# Side-chain edits in a nanobody designed against HypA

The target was HypA, a hydrogenase maturation factor from Cyanophyceae, and the binder was a nanobody (VHH).

Target sequence: MHEVDMTRCLLQALEDWRTQHPMQPRVGTVHLLVGAFTCVEPSQLRLSFAAAVEDTWLAGARLSIVSVPLVGECRVCGNSYRPDPACGYASPCCGHPLETILSGRELKIQRIDYSQPQTCGPPVQSNPCR

Starting nanobody: EVQLVESGGGVVQPGGSLRLSCAASGFTLISYDSYWYRQAAGIERELIASISSGGSTNYVDSVKGRFTISRDNSENTMYLQMNSLRAEDTGLYYCASDVEHGSRLTFPVQYWGQGTLVTVSS

Co-folded model of the target and the binder:
């Protein structure tokens, strides 16, 4: 999937989310969780997003991307590990190939923060009040 | 409207047990992947347990064998049974679900509860 197509899907997801929350103020930051194994380049996705939101209801929205490491689980010994492409993604304990992925394929909106006029920092997200 | 509400947190002694609940509204909980996260003071929120729409469960090593995630379809509620609690389990516990709205080509949006506090102390 190319970053332009991912941006289209992201904009659609934000539109669908907006219809579920009609009282929501303007979007400030969209927090994405992006797995290292998705082949998504964060800088390219930010550029594509920035261009796509111009002249839309999302104008001014920022994309905050958190990269999630690739973590596998060895089926033979049950240990989790960080697969290394230099070792063919194999378990360091047993040499067994990567079959179970515990993390690293994420591609989702983790959180949406609202923007407020910049008068006193980030909006208070305390309704009900803290 | 999509909501998740955690409950069941409290103060418990080391070795004790606690069951957290996550009541969902606005969507069918078992249709989507769901998660428990925890956040200790000064530390980033960490995933500790997950249950897929198909019912497969996964746990981080630090809670394996002590914590059990489950769901009750009739109550539209997810649970985290926590046994053999330790001081390092202290933190704010959140439930989350990856909900897809509209077309299957959209990104899931992860919805979160407000958290329930678990304190393990003697």
């Amino acid at each position: 999937m190319h970053e332009v197509d991912m941006t289209r899907c992201l904009l659609q997801a934000l539109e669908d989310w907006r219809t579920q929350h009609p009282m929501q103020p303007r979007v400030g930051t969209v927090h994405l969780l992006v797995g290292a194994f998705t082949c998504v380049e964060p800088s390219q996705l930010r550029l594509s997003f920035a261009a796509a939101v111009e002249d839309t209801w999302l104008a001014g929205a920022r994309l905050s991307i958190v990269s999630v490491p690739l973590v596998g689980e060895c089926r033979v010994c049950g240990n989790s590990y960080r697969p290394d492409p230099a070792c063919g993604y194999a378990s360091p304990c047993c040499g067994h190939p990567l079959e179970t992925i515990l993390s690293g394929r994420e591609l989702k909106i983790q959180r949406i923060d609202y923007s407020q006029p910049q008068t006193c920092g980030p909006p208070v997200q305390s309704n009900p009040c803290r | 409207e999509v909501q998740l509400v955690e409950s069941g947190g409290g103060v418990v002694q080391p070795g004790g047990s606690l069951r957290l609940s996550c009541a969902a509204s606005g969507f069918t909980l078992i249709s989507y992947d769901s998660y428990w996260y925890r956040q200790a003071a000064g530390i980033e929120r960490e995933l500790i347990a997950s249950i897929s729409s198909g019912g497969s469960t996964n746990y981080v090593d630090s809670v394996k064998g002590r914590f059990t995630i489950s769901r009750d379809n009739s109550e539209n509620t997810m649970y985290l049974q926590m046994n053999s609690l330790r001081a390092e389990d202290t933190g704010l516990y959140y439930c989350a679900s990856d909900v897809e709205h509209g077309s299957r080509l959209t990104f899931p949006v992860q919805y979160w509860g407000q958290g329930t506090l678990v304190t393990v102390s003697s």

Every structure and outcome here was computed, and none was measured. Numbering runs sequentially along each chain and follows no antibody scheme.

The site on HypA combined a helix, bearing Cys9, Leu10 and Trp17, with a strand that included Leu107 through Gln110. In the starting model, the nanobody's CDR3 loop lay along this strand, forming backbone hydrogen bonds with target Ile109 and reaching the helix with its side chains. Binder Asp98 formed a salt bridge with target Lys108.

Each round edited the current lead, meaning the best design so far, and was judged against it. All edits were in the binder.

## Round 1: F107D/Y111M

Binder Phe107 rested against target Cys9, Leu10, Leu107, Lys108 and Ile109, while binder Tyr111 lay against target Trp17 and His21. Changing them to aspartate and methionine was predicted to be very harmful. The variant could not be placed reliably on HypA. Burying a charge among largely nonpolar side chains was a likely cost, although the tyrosine's loss may also have mattered.

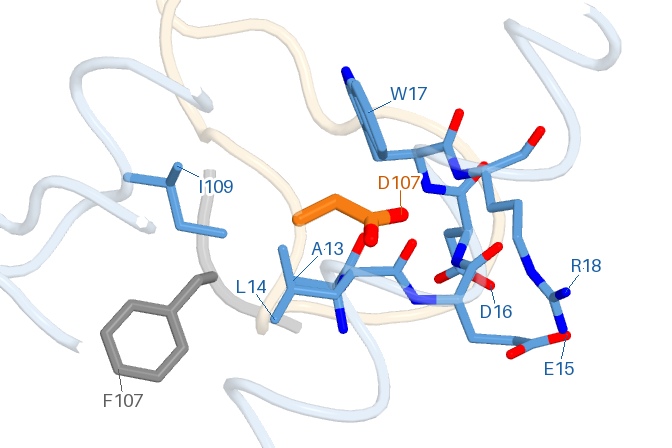
F107D is overlaid on the earlier pose, with the old side chain gray, the new one orange and target residues, including Ala13, Trp17 and Ile109, blue. These views use one predicted model apiece and draw its polar contacts as dashes; a bond that most other predictions lack is treated as absent in the text.

## Round 2: Q110R

Arginine replaced binder Gln110, which touched the target's own Gln110 and shared a backbone hydrogen bond with target Ile109. The edit was computed to be unfavorable, and the binding geometry became uncertain. The added positive charge may have been repelled by nearby target Lys108.

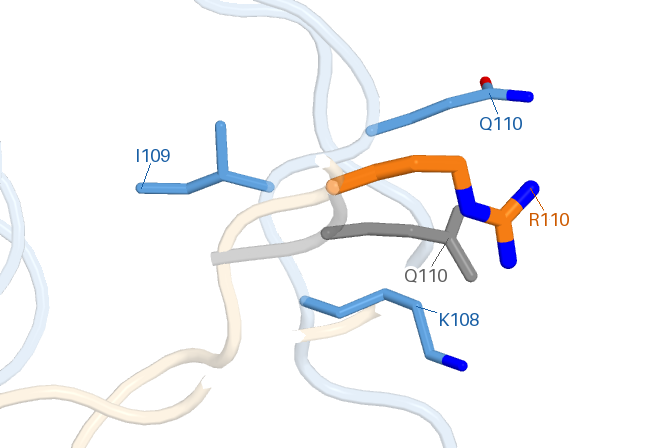
Q110R is shown beside target Lys108, Ile109 and Gln110.

## Round 3: Y35F/Y111F

This pair removed the hydroxyls from binder Tyr35, a CDR1 residue hydrogen-bonded to target Lys108, and binder Tyr111, which met target Trp17 and His21. A much weaker binder was expected, and no dependable model of the complex emerged. Phenylalanine cannot make the hydrogen bond that Tyr35 supplied, but either edit could have caused the decline.

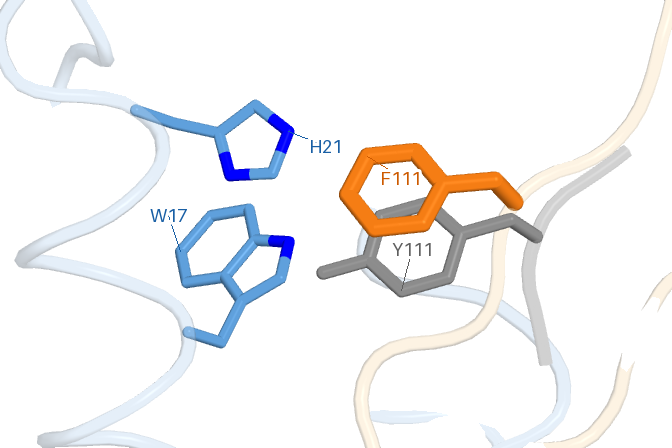
Y111F is overlaid on the earlier pose near target Trp17 and His21.

## Round 4: F107V/V109L

Binder Phe107, spanning the target's helix and strand, shrank to valine. Binder Val109, which touched target Trp17 and Ile109, grew to leucine. The combination was computed to be strongly unfavorable and left the nanobody's placement unresolved. Both side chains stayed nonpolar, which suggested that size and shape mattered at one or both positions.

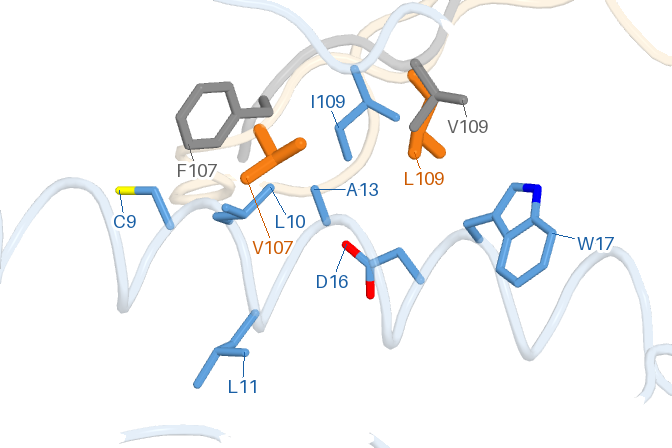
F107V/V109L is overlaid on the earlier pose among target Cys9, Leu10, Trp17 and Ile109.

## Round 5: Q110M

Methionine took the place of binder Gln110, alongside target Ile109 and Gln110. This edit was predicted to be helpful, and the variant became the current lead.

Met110 kept the backbone bond to target Ile109 and the contact with target Gln110, and it also leaned on target Lys108. Lysine carries its charge at the end of a hydrocarbon stem. Flexible, uncharged methionine could plausibly cover that stem without the repulsion arginine would face.

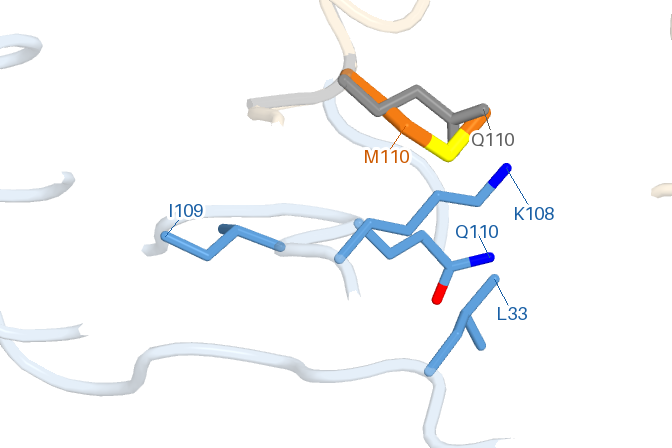
Q110M appears with target Leu33, Lys108, Ile109 and Gln110.

## Round 6: Y35H

Binder Tyr35, a hydrogen-bond partner of target Lys108, became histidine. The result was expected to be a stronger binder, so Y35H joined Q110M in the current lead.

His35 bonded to the same lysine, leaving no change in contacts to explain the gain. Neutral histidine can accept a hydrogen bond at a ring nitrogen, and perhaps its shorter reach suited the spacing.

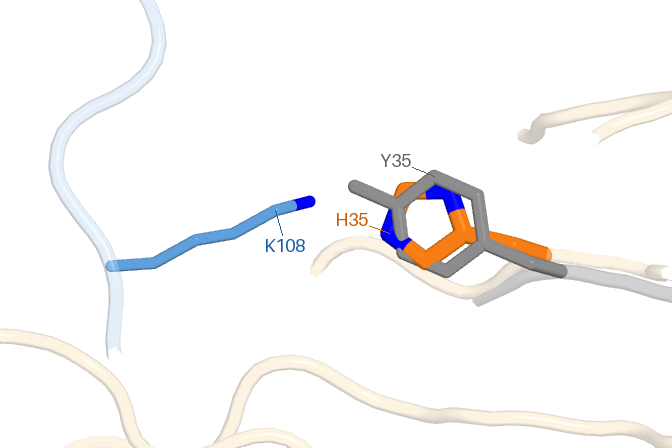
Y35H is drawn next to target Lys108.

## Round 7: F107L/Y111F

In the current lead, binder Phe107 reached target Met6 as well as its earlier partners, while binder Tyr111 only grazed target Trp17. Substituting leucine and phenylalanine, respectively, was predicted to be severely harmful. The complex had no trustworthy arrangement. Leucine may have fitted poorly or the tyrosine hydroxyl may have been needed, and the paired edits could not separate these possibilities.

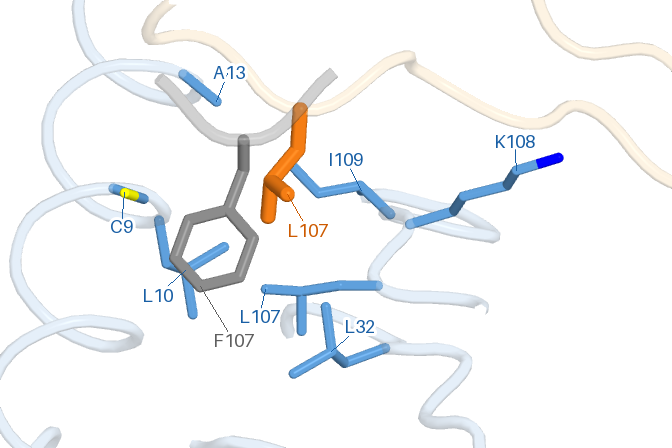
F107L is shown among target Cys9, Leu10, Leu107, Lys108 and Ile109.

## Round 8: Y111L

Binder Tyr111, with its marginal contact to target Trp17, was changed alone to leucine. The change was computed to be highly unfavorable.

Leu111 found no consistent partner on HypA. Elsewhere, binder Thr106 gained contact with target Cys9, binder Phe107 with target Leu32, and binder Trp112 with target Gln110. These additions did not explain the decline. One possibility is that tyrosine supported the shape of CDR3.

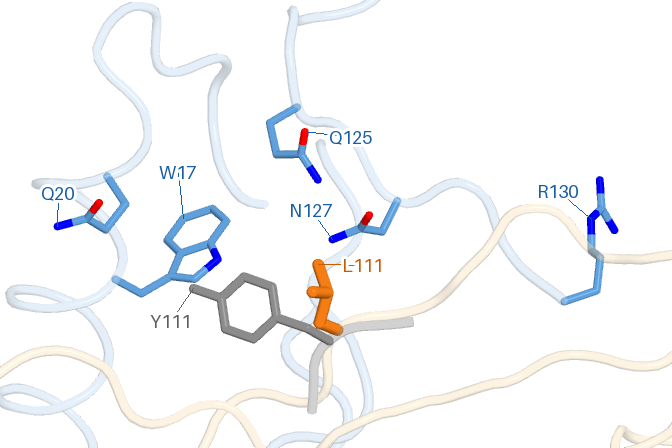
Y111L appears with target residues including Trp17 and Gln20.

## Round 9: G102Y

Tyrosine replaced binder Gly102, whose backbone hydrogen-bonded to Asp16 on the target helix. This variant was expected to be a far weaker binder, and its position on HypA was uncertain. Glycine fits tight spaces and allows backbone angles that other residues resist, so a bulky ring may have crowded the helix or distorted the loop.

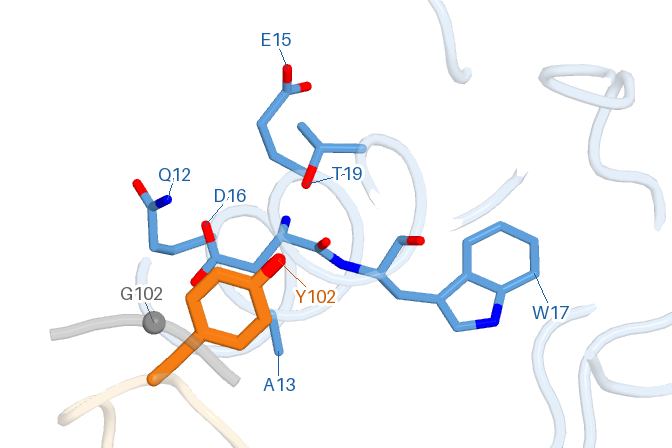
G102Y is overlaid on the earlier pose near target Gln12, Glu15, Asp16 and Thr19.

## Round 10: L105N/F107I

Binder Leu105, which just brushed target Cys9, became asparagine. Binder Phe107, set against target Met6, Cys9, Leu10 and the strand, became isoleucine. Together the edits were computed to be favorable, and both were carried into the current lead.

Asn105 made no lasting contact with HypA. Ile107 gave up target Met6 but retained target Cys9, Leu10, Leu107, Lys108 and Ile109. Isoleucine branches close to the backbone, which suits an extended chain, and fills more space than valine. Asparagine may have suited a position facing water. Neither edit was tried alone, so the credit belonged to the pair.

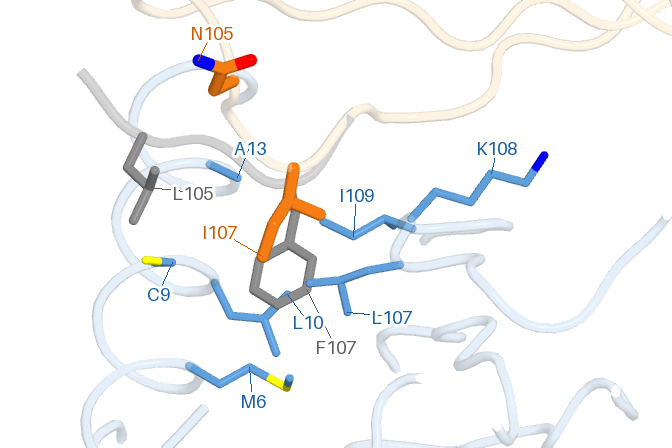
L105N/F107I is shown with target Met6, Cys9, Leu10, Leu107 and Ile109.

## Round 11: P108V

Valine replaced binder Pro108, which lay against target Lys108 and made a backbone hydrogen bond with target Ile109. The edit was predicted to be very harmful.

Val108 kept these interactions and added a backbone bond to target Leu107, but the nanobody moved. Binder Val2 now met target Gln20, and binder His101 met target Ala13. Meanwhile, binder Asn58 lost its contact with target Leu102, binder Asp61 its hydrogen bond to target Ser80, and binder Lys64 its salt bridge to target Glu73. Proline's rigid ring probably helped hold an orientation that allowed those distant contacts.

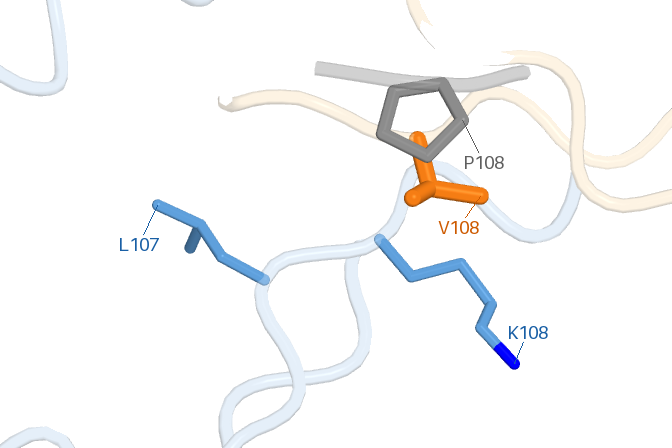
P108V is drawn beside target Leu107 and Lys108.

## Round 12: P108Y/M110Y

Binder Pro108 and Met110 both touched target Lys108 and bonded through their backbones to target Ile109. With tyrosine at each position, the design was expected to be a much weaker binder. It adopted no well-defined binding mode. The large rings may have disrupted pairing with the strand, or the loop may have lost proline's restraint.

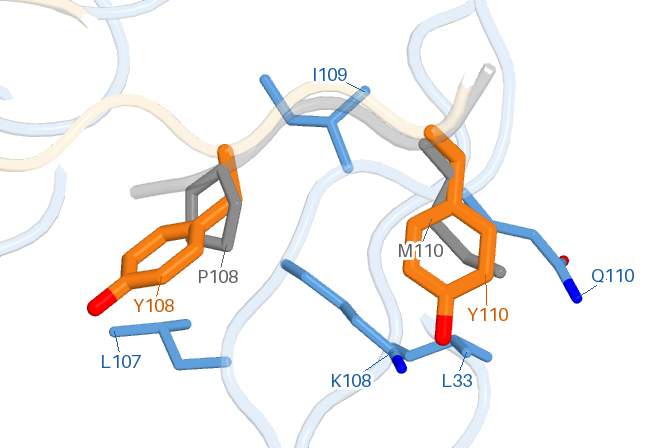
P108Y/M110Y is overlaid on the earlier pose beside target Leu33 and Leu107 through Gln110.

## Round 13: I107N/Y111L

Asparagine replaced binder Ile107, which bridged the target's helix and strand, and leucine replaced binder Tyr111, which skimmed target Trp17 and His21. The pair was computed to be strongly unfavorable, with no reliable docking arrangement. Y111L had already fared badly alone, so any extra penalty from placing a polar amide on a nonpolar patch remained an inference.

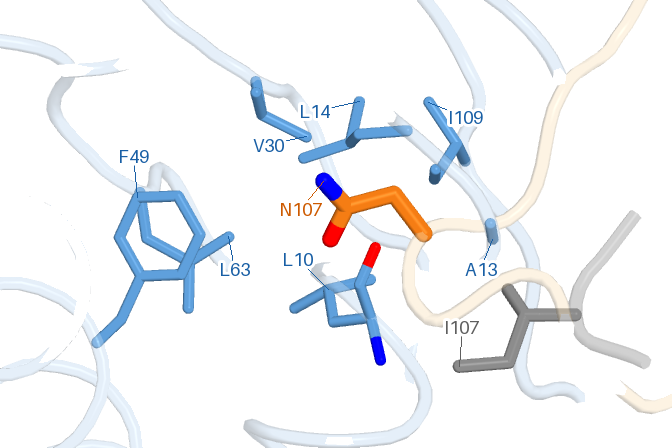
I107N is overlaid on the earlier pose near target Leu10, Ala13, Leu14 and Ile109.

## Round 14: I107R/M110E

Binder Ile107, beside target Leu10, Leu107 and Ile109, became arginine. Binder Met110, against target Lys108 and Gln110, became glutamate. These edits were predicted to be highly harmful, and the interface could not be modelled with confidence. Glutamate might in principle attract the lysine, but stripping water from either new charge probably cost more than it returned.

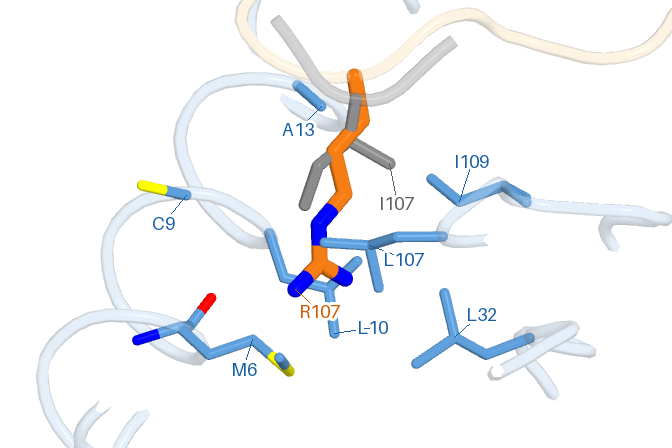
I107R is overlaid on the earlier pose among target Met6, Cys9, Leu10, Leu107 and Ile109.

## Round 15: Y111P

Proline was substituted for binder Tyr111, still in light contact with target Trp17 and His21. A far weaker binder was expected, and no clear placement emerged. Such faint contacts hardly accounted for so large a loss. As with leucine, removing the tyrosine may have altered the base of CDR3, and proline would also have restricted the backbone.

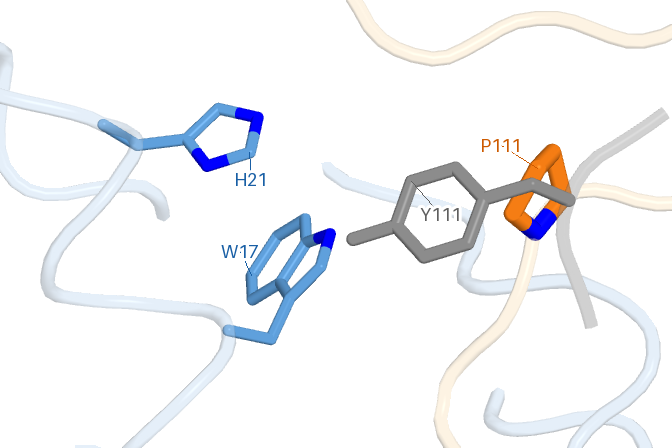
Y111P appears beside target Trp17 and His21.

## The final design

The best design carried Y35H/L105N/F107I/Q110M and was expected to be a much stronger binder than the starting nanobody. Its interface was predicted with confidence.

Final sequence: EVQLVESGGGVVQPGGSLRLSCAASGFTLISYDSHWYRQAAGIERELIASISSGGSTNYVDSVKGRFTISRDNSENTMYLQMNSLRAEDTGLYYCASDVEHGSRNTIPVMYWGQGTLVTVSS

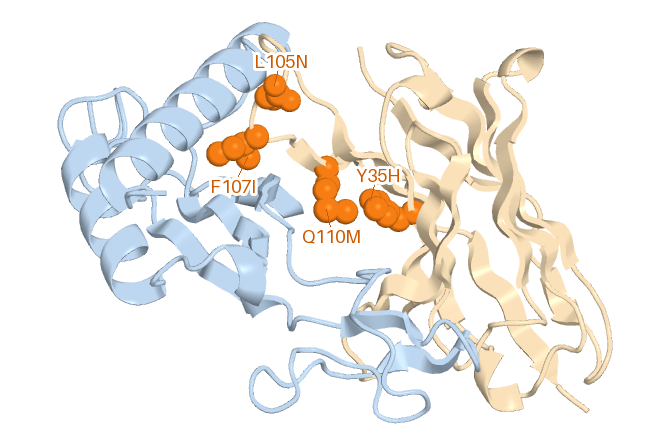
The whole final complex shows HypA in pale blue and the nanobody in pale orange, with side chains that differ from the start as orange spheres.

## What HypA wants from a binder

The predictions favored a CDR3 that paired with target Ile109 through the backbones of binder positions 108 and 110 and covered the neighboring surface with nonpolar side chains. In the binder, this meant rigid Pro108, Val109 against target Trp17, and flexible Met110. Binder Ile107 spanned helix and strand, and was favored in combination with polar Asn105.

Target Lys108 was a hub. The preferred binder offered it a hydrogen bond from His35, a salt bridge from Asp98 and packing from Pro108 and Met110. Binder His101 lay along the helix, while binder Asn58, Asp61, Lys64 and Trp112 extended the interface beyond CDR3.

The predictions also favored keeping binder Gly102 and Tyr111, despite their modest contacts, and avoiding arginine at binder position 110. Polar or charged residues at binder position 107 looked unsuitable, though they were tried only in paired edits. Extra contacts alone were a poor guide, since both Y111L and P108V added some and were predicted to weaken binding greatly.